Engineer: Which surface of the target does this nanobody cover?

Analyst: A helical face of a cell apoptosis-related protein from Vairimorpha, where hydrophobic side chains lie among acidic residues and lysines. All structures and binding outcomes here are computed estimates, and none has been measured.

Engineer: The target sequence is: MSNENKNDEILRQILDDRSYSSFGNLKHLNKDKFLKLQDMILEYYNTEHKRISYCEYLNIINKLEELTYKSEIRFKRKNDMFDLSDIE

The starting binder is: EVQLVESGGGVVQPGGSLRLSCAASGSISSFILLAWYRQAPGKQRELVALIFGSGSTDSADSVKGRFTISRVNAKDTVYLQMNSLRPEDTALYYCYMLRVRGGVLPDYWGQGTLVTVSS

Predicted structure:
Amino acid sequence: MSNENKNDEILRQILDDRSYSSFGNLKHLNKDKFLKLQDMILEYYNTEHKRISYCEYLNIINKLEELTYKSEIRFKRKNDMFDLSDIE
Amino acid sequence: EVQLVESGGGVVQPGGSLRLSCAASGSISSFILLAWYRQAPGKQRELVALIFGSGSTDSADSVKGRFTISRVNAKDTVYLQMNSLRPEDTALYYCYMLRVRGGVLPDYWGQGTLVTVSS
């Protein structure tokens, strides 16, 4: 059995298409951040009981980055860090 | 409006254990993430451990296997069990809680509790 499959079905329903696509890309690029973000998104939804707007999605990502910020002493590529707060 | 009060810090010998507590003045049921941070003098504040609303936990590599975060919602309290303490664990430890309220993510910090591991 796979919690990932059940969680994906829920996420598809609570995120808009833009957020869902962005979130799905993270699964393959940074699994650890994906799992942490998934937990935050699901709990956010369980608290608010509303679909999550793209702006709210970005706020959750930005907060996770703030909480788990690591020194970037080993810069290979900014995109390889999969930090959506840097996508501007 | 929510106040966080840490306790349980103190002086302990290397290899010893301490249990930190962080009591919230209100319900923690709306908090999506609870954490402990620490800061040693002259050093960058660092994340020690997280617990999510789901109950999932994570910890910094430097404390993995030695520190365990937990929560008891009925007491509005989060804990950090610290085992096999080392001198480098000496720091001021802060409780952190992240809330969801009306589409925003306000956060709350405690005042800190001092842990000293004397060699």
């Amino acid at each position: 059995m796979s919690n990932e499959n059940k969680n994906d079905e829920i996420l598809r329903q609570i995120l808009d298409d833009r957020s869902y696509s962005s979130f799905g890309n993270l699964k393959h690029l940074n699994k650890d951040k994906f799992l942490k973000l998934q937990d935050m998104i699901l709990e956010y939804y369980n608290t608010e009981h509303k679909r999550i707007s793209y702006c709210e999605y970005l706020n959750i990502i930005n907060k996770l980055e703030e909480l788990t910020y690591k020194s970037e002493i080993r810069f290979k590529r900014k995109n390889d860090m999969f930090d959506l707060s840097d996508i501007e | 409006e929510v106040q966080l009060v840490e306790s349980g810090g103190g002086v302990v010998q290397p290899g010893g254990s301490l249990r930190l507590s962080c009591a919230a003045s209100g319900s923690i049921s709306s908090f999506i993430l609870l954490a402990w941070y620490r800061q040693a003098p002259g050093k960058q504040r660092e994340l020690v451990a997280l617990i999510f609303g789901s109950g999932s936990t994570d910890s910094a590599d430097s404390v993995k296997g030695r520190f365990t975060i937990s929560r008891v919602n009925a007491k509005d309290t989060v804990y950090l069990q610290m085992n096999s303490l080392r001198p480098e664990d000496t720091a001021l430890y802060y409780c952190y809680m992240l809330r969801v309220r009306g589409g925003v993510l306000p956060d709350y910090w405690g005042q800190g509790t001092l842990v000293t591991v004397s060699s």

Numbering is sequential along each chain, with no antibody scheme. The first design is R101K+G103V, in CDR3. R101 grazes target E48, and the G103 backbone hydrogen-bonds to target Y44 and E48. Is the prediction beneficial, detrimental or neutral?

Analyst: Detrimental, as modelled. K101 still grazes E48. V103 rests against target E56 but loses both hydrogen bonds, while binder G102 gains one to Y44. The turn may need glycine's flexibility.

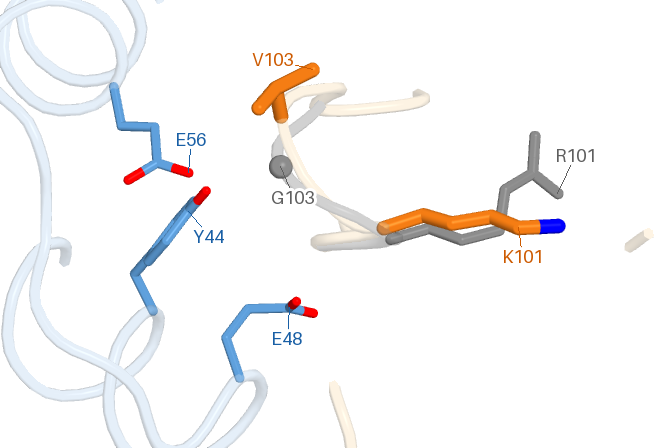
G103V and R101K near target Y44, E48 and E56, with old side chains gray, new ones orange and target residues blue. Throughout, dashed lines are the polar contacts of just the one model drawn; the discussion ignores those that don't recur across predictions.

Engineer: Can I order S56Y+V100L without worrying about losing binding? S56 in CDR2 brushes target D39, and V100 in CDR3 sits against target Y44, T47 and E48.

Analyst: No, predicted binding drops. Y56 hydrogen-bonds to target D32 and leans on K36, but L100 shifts to Y44 and I60. Binder G103 loses both hydrogen bonds and L105 leaves Y44, so the longer leucine may displace the loop.

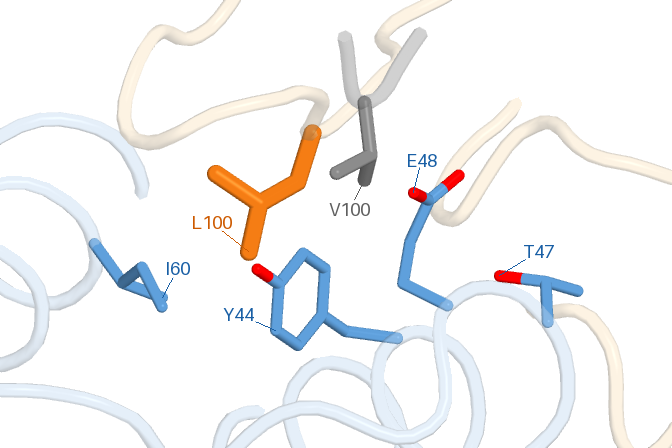
V100L with target Y44, T47, E48 and I60.

Engineer: Does F52V+Y96M enhance binding? F52 in CDR2 covers target K36, D39 and M40, and Y96 in CDR3 contacts target L67.

Analyst: No, it is essentially unaltered in the prediction, so the start remains the running best. V52 keeps only D39, and M96 retains L67. Binder D58 loses its salt bridge to target K36, perhaps offset by binder I32 reaching Y44 and L50 reaching K36.

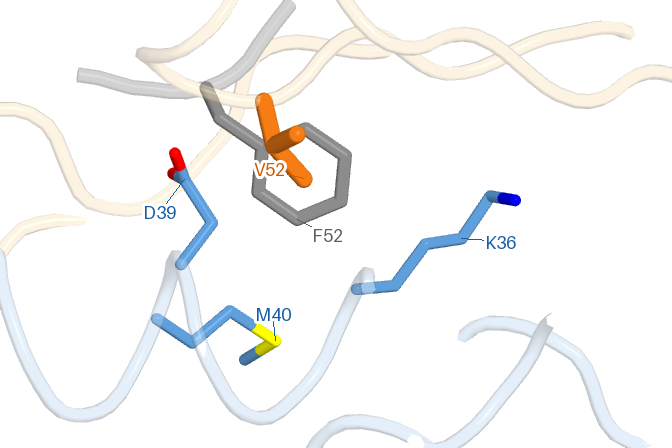
F52V with target K36, D39 and M40.

Engineer: What is your verdict on I32F+G103V? I32 in CDR1 lies against target E43, and G103 bonds to target Y44 and E48.

Analyst: Strongly unfavourable; predicted binding falls far, and no reliable pose emerges. A bulky ring at 32 may compound the loss of glycine.

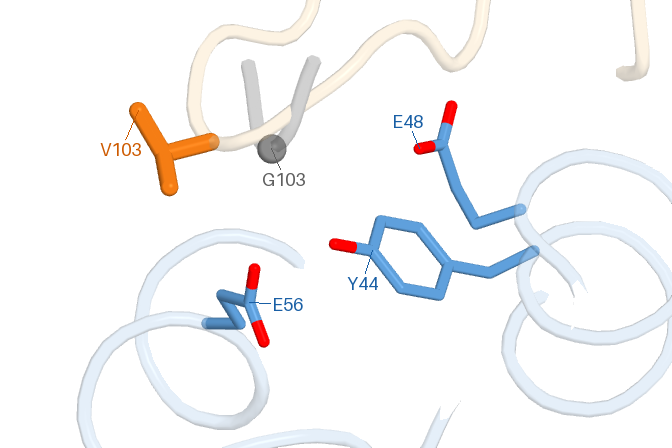
G103V with target Y44, E48 and E56.

Engineer: After F31Y+S56Y, does the binder bind more or less avidly? F31 in CDR1 has no lasting target contact, and S56 brushes target D39.

Analyst: More avidly, the prediction suggests, and this becomes the running best. Y31 skims target E43, Y56 skims D32, K36 and D39, and binder S30 gains a hydrogen bond to target T47. Tyrosines may suit this polar rim, though neither edit is isolated. S56Y's earlier setback now looks more attributable to V100L.

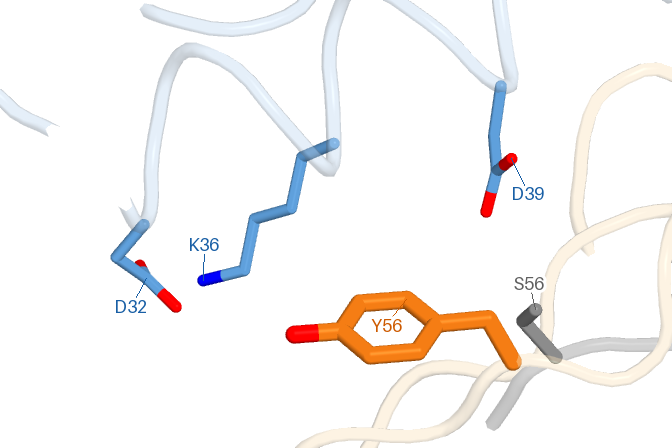
S56Y with target D32, K36 and D39.

Engineer: Choose a label for F52D+L98I on that background. F52 covers target K36, D39 and M40, and L98 in CDR3 lies along target K63.

Analyst: Severely detrimental, by the prediction, with no dependable pose. Aspartate would replace a hydrophobic cover with negative charge beside target D39, and isoleucine's branching may also fit poorly.

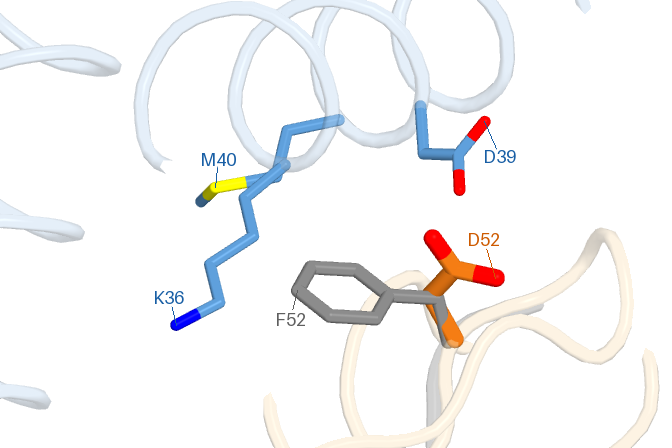
F52D laid onto the earlier design's pose, with target K36, D39 and M40.

Engineer: Can I safely order L34M+P106I? Neither L34 in CDR1 nor P106 in CDR3 keeps any contact with the target.

Analyst: Yes, binding is expected to improve, and both edits join F31Y+S56Y in the running best. Neither new residue holds a target contact, but binder L33 now reaches target M40. The loops may settle differently; the contacts explain little more.

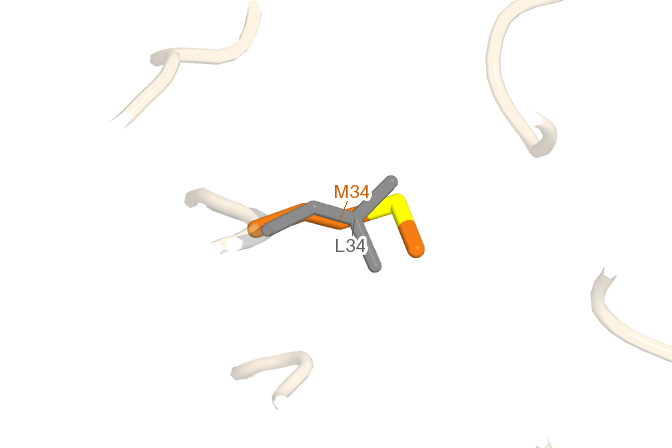
L34M, with no target residue close enough to draw.

Engineer: Is binding enhanced by D58E+R101K? D58 in CDR2 packs against and salt-bridges target K36, near the like-charged D32. R101 grazes target E48.

Analyst: No, predicted binding is about the same, and neither edit is kept. E58 loses the packing but retains the bridge and the acidic neighbour, while K101 grazes E48. Preserving both charges probably suffices, which also casts suspicion on G103V in the first design.

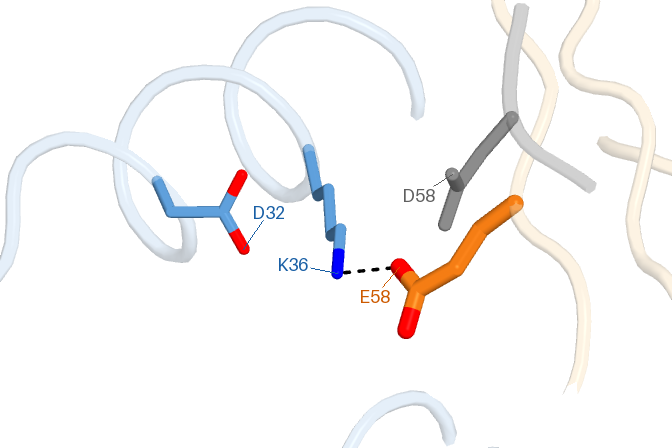
D58E with target D32 and K36.

Engineer: Your verdict on V100L+G103D? V100 contacts target Y44, T47 and E48, and G103 bonds to Y44 and E48.

Analyst: Very unfavourable; modelled binding goes sharply down and the pose is uncertain. Aspartate would stiffen the turn and bring negative charge near target E48 and E56, while leucine may again crowd the loop.

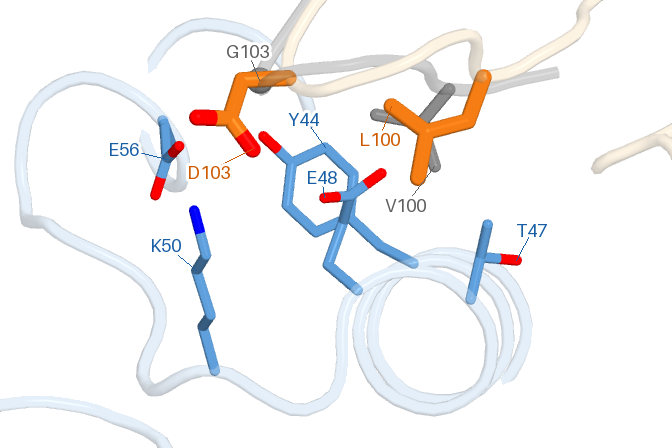
V100L and G103D with target Y44, T47, E48, K50 and E56.

Engineer: More or less avid after L98D+G102F? L98 lies along target K63, and the G102 backbone in CDR3 hydrogen-bonds to target E48.

Analyst: Far less, as computed, with no trustworthy pose. Aspartate might seem a partner for K63, but leucine probably serves by covering the lysine's hydrocarbon stem. Phenylalanine could also distort the turn.

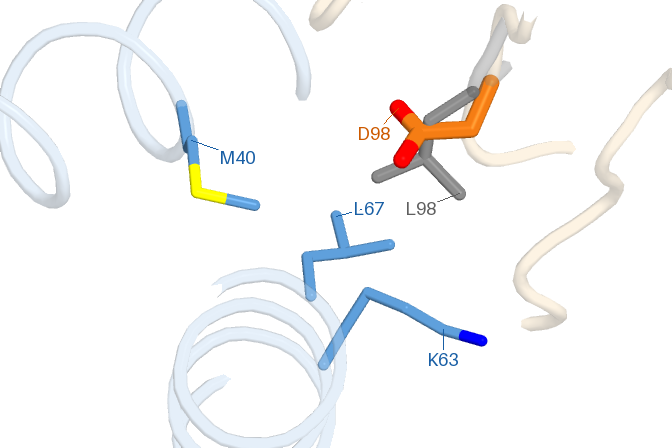
L98D laid onto the earlier design's pose, with target M40, K63 and L67.

Engineer: Which label fits L33F+S54G? L33 in CDR1 spans target M40 and L67, and S54 in CDR2 hydrogen-bonds to target D39.

Analyst: Detrimental, by a large predicted margin. F33 keeps L67 but loses M40. G54 has no hydroxyl for D39 and merely skims target E43. Either loss could matter.

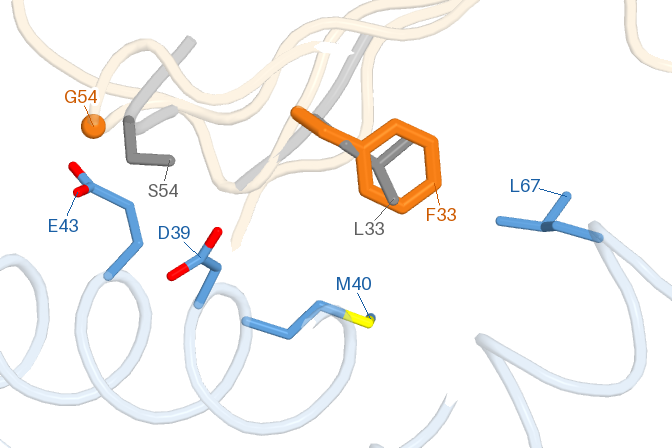
L33F and S54G with target D39, M40, E43 and L67.

Engineer: Can I order G53Y+L98A without losing binding? G53 in CDR2 lightly touches target D39 and E43, and L98 lies along target K63.

Analyst: No, binding is expected to drop steeply, and no convincing pose remains. Tyrosine may lack room so near the helix, while alanine would leave K63 less covered.

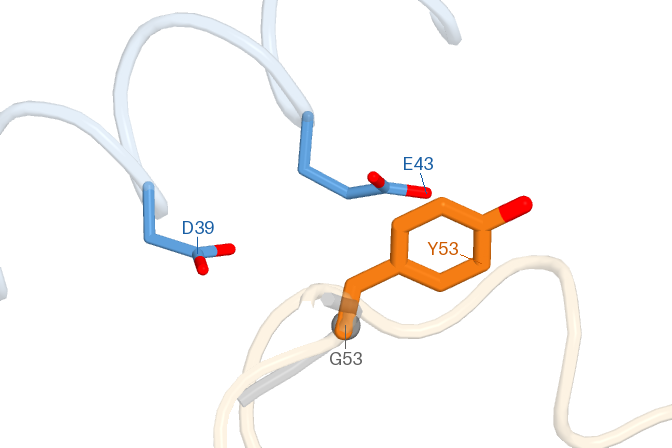
G53Y laid onto the earlier design's pose, with target D39 and E43.

Engineer: Does G102Q+G103E enhance binding? Both glycine backbones bond to target E48, and G103 also bonds to Y44.

Analyst: No, it is greatly diminished in the prediction, without a reliable pose. Both side chains probably restrict the turn, and glutamate adds charge beside an acidic patch.

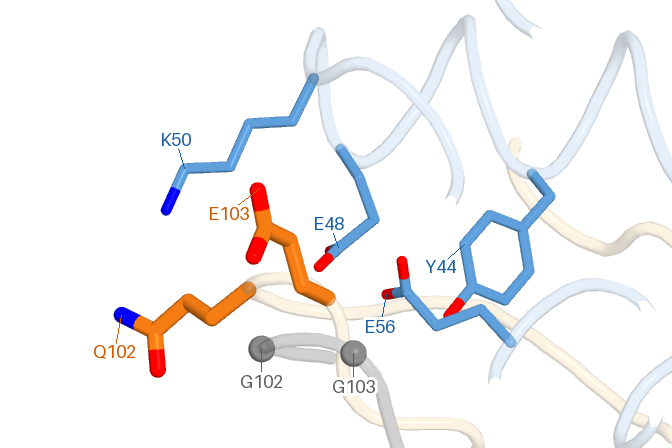
G102Q and G103E laid onto the earlier design's pose, with target Y44, E48, K50 and E56.

Engineer: What verdict for F52Q+Y96V? F52 covers target K36, D39 and M40, and Y96 contacts target L67.

Analyst: Strongly unfavourable, as modelled. Q52 contacts K36 and D39 and hydrogen-bonds to the K36 backbone, but misses M40. V96 loses L67, and binder L33 loses both M40 and L67, although binder Y37 and L98 now pack against L67. Since F52V+Y96M is tolerated, polarity at 52 or short reach at 96 may be responsible.

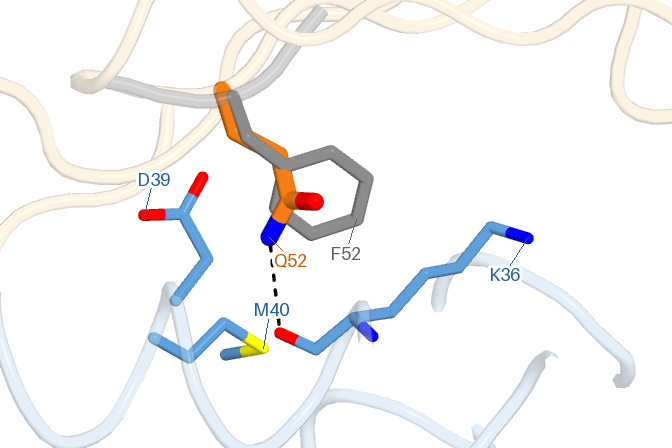
F52Q with target K36, D39 and M40.

Engineer: Is F52K+G103Y more or less avid? F52 covers target K36, D39 and M40, and G103 bonds to Y44 and E48.

Analyst: Much less, the prediction suggests, and the pose is unresolved. Lysine could pair with target D39, but would also sit by K36 and the hydrophobic M40. Tyrosine at 103 may disrupt the turn too.

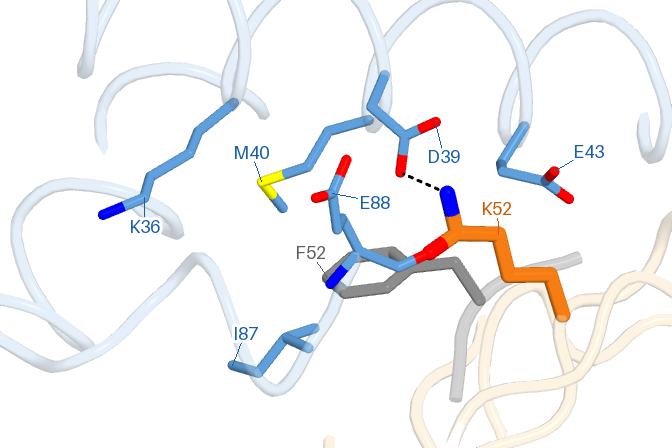
F52K with target K36, D39, M40, E43, I87 and E88.

Engineer: Choose a label for L33I+L105Y. L33 spans target M40 and L67, and L105 in CDR3 nestles among target Y44, N59, I60 and K63.

Analyst: Heavily detrimental in the prediction. I33 keeps both contacts, but Y105 trades N59 and I60 for M40. Binder G103 loses its bond to Y44, and I32 leaves M40. Binder S54 swaps its D39 bond for a backbone bond to E43, and Y56 settles on D39. The larger ring may shift the whole interface.

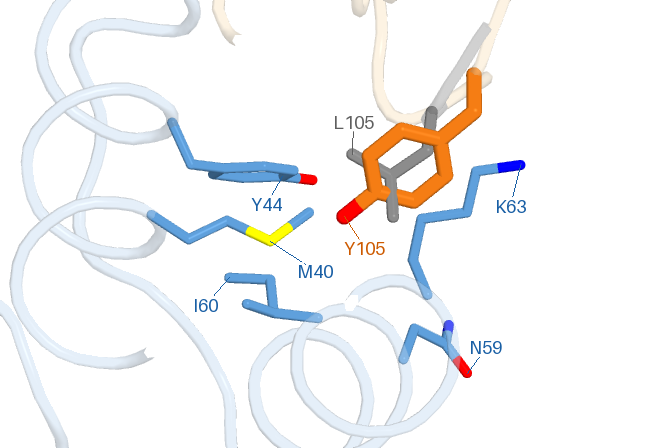
L105Y with target M40, Y44, N59, I60 and K63.

Engineer: Can I order L50F+L105I without worry? L50 in CDR2 brushes target T68, and L105 sits among target Y44, N59, I60 and K63.

Analyst: No, predicted binding drops far, with no credible pose. The pocket may need leucine's particular shape, or phenylalanine may crowd position 50.

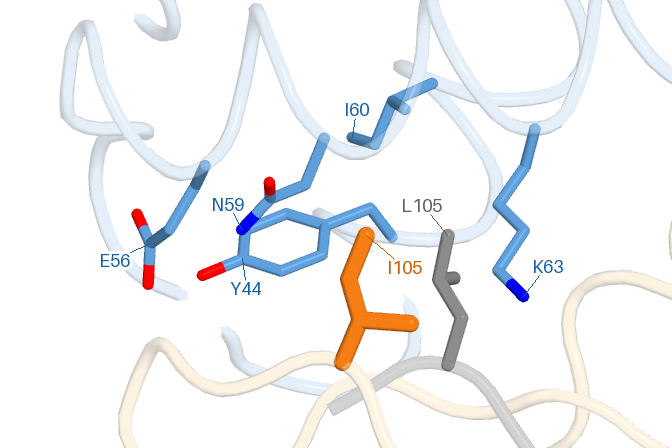
L105I with target Y44, E56, N59, I60 and K63.

Engineer: Which design is best overall?

Analyst: The one carrying F31Y+L34M+S56Y+P106I. It is predicted to bind far better than the start, with a confidently modelled interface. Its sequence is: EVQLVESGGGVVQPGGSLRLSCAASGSISSYILMAWYRQAPGKQRELVALIFGSGYTDSADSVKGRFTISRVNAKDTVYLQMNSLRPEDTALYYCYMLRVRGGVLIDYWGQGTLVTVSS

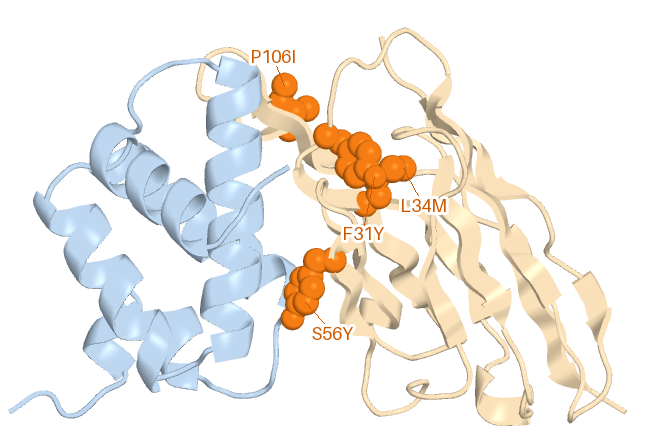
The final complex, target pale blue and binder pale orange, with side chains that differ from the start as orange spheres.

Engineer: What does this target want from a binder?

Analyst: The predictions favor a closely fitted hydrophobic centre, though paired edits leave individual contributions uncertain. Binder L33 and I32 cover target M40, L98 lies along K63, and L105 fills the pocket by Y44 and I60. Position 52 suits phenylalanine, or possibly valine, and 96 suits tyrosine or methionine reaching target L67. Compact V100 and glycines at 102 and 103 appear to let the backbone bond to target Y44 and E48.

Around that centre, they favor binder S30 and S54 bonding to target T47 and D39, framework Y37 bonding to the L67 backbone, an acid at 58 for target K36, and D107 for target K63. The predicted gains come from tyrosines at the rim and edits outside the contact surface. The predictions disfavor designs that replace the glycines at 53, 102 or 103, put polar or charged residues at 52, or reshape 33, 98, 100 or 105.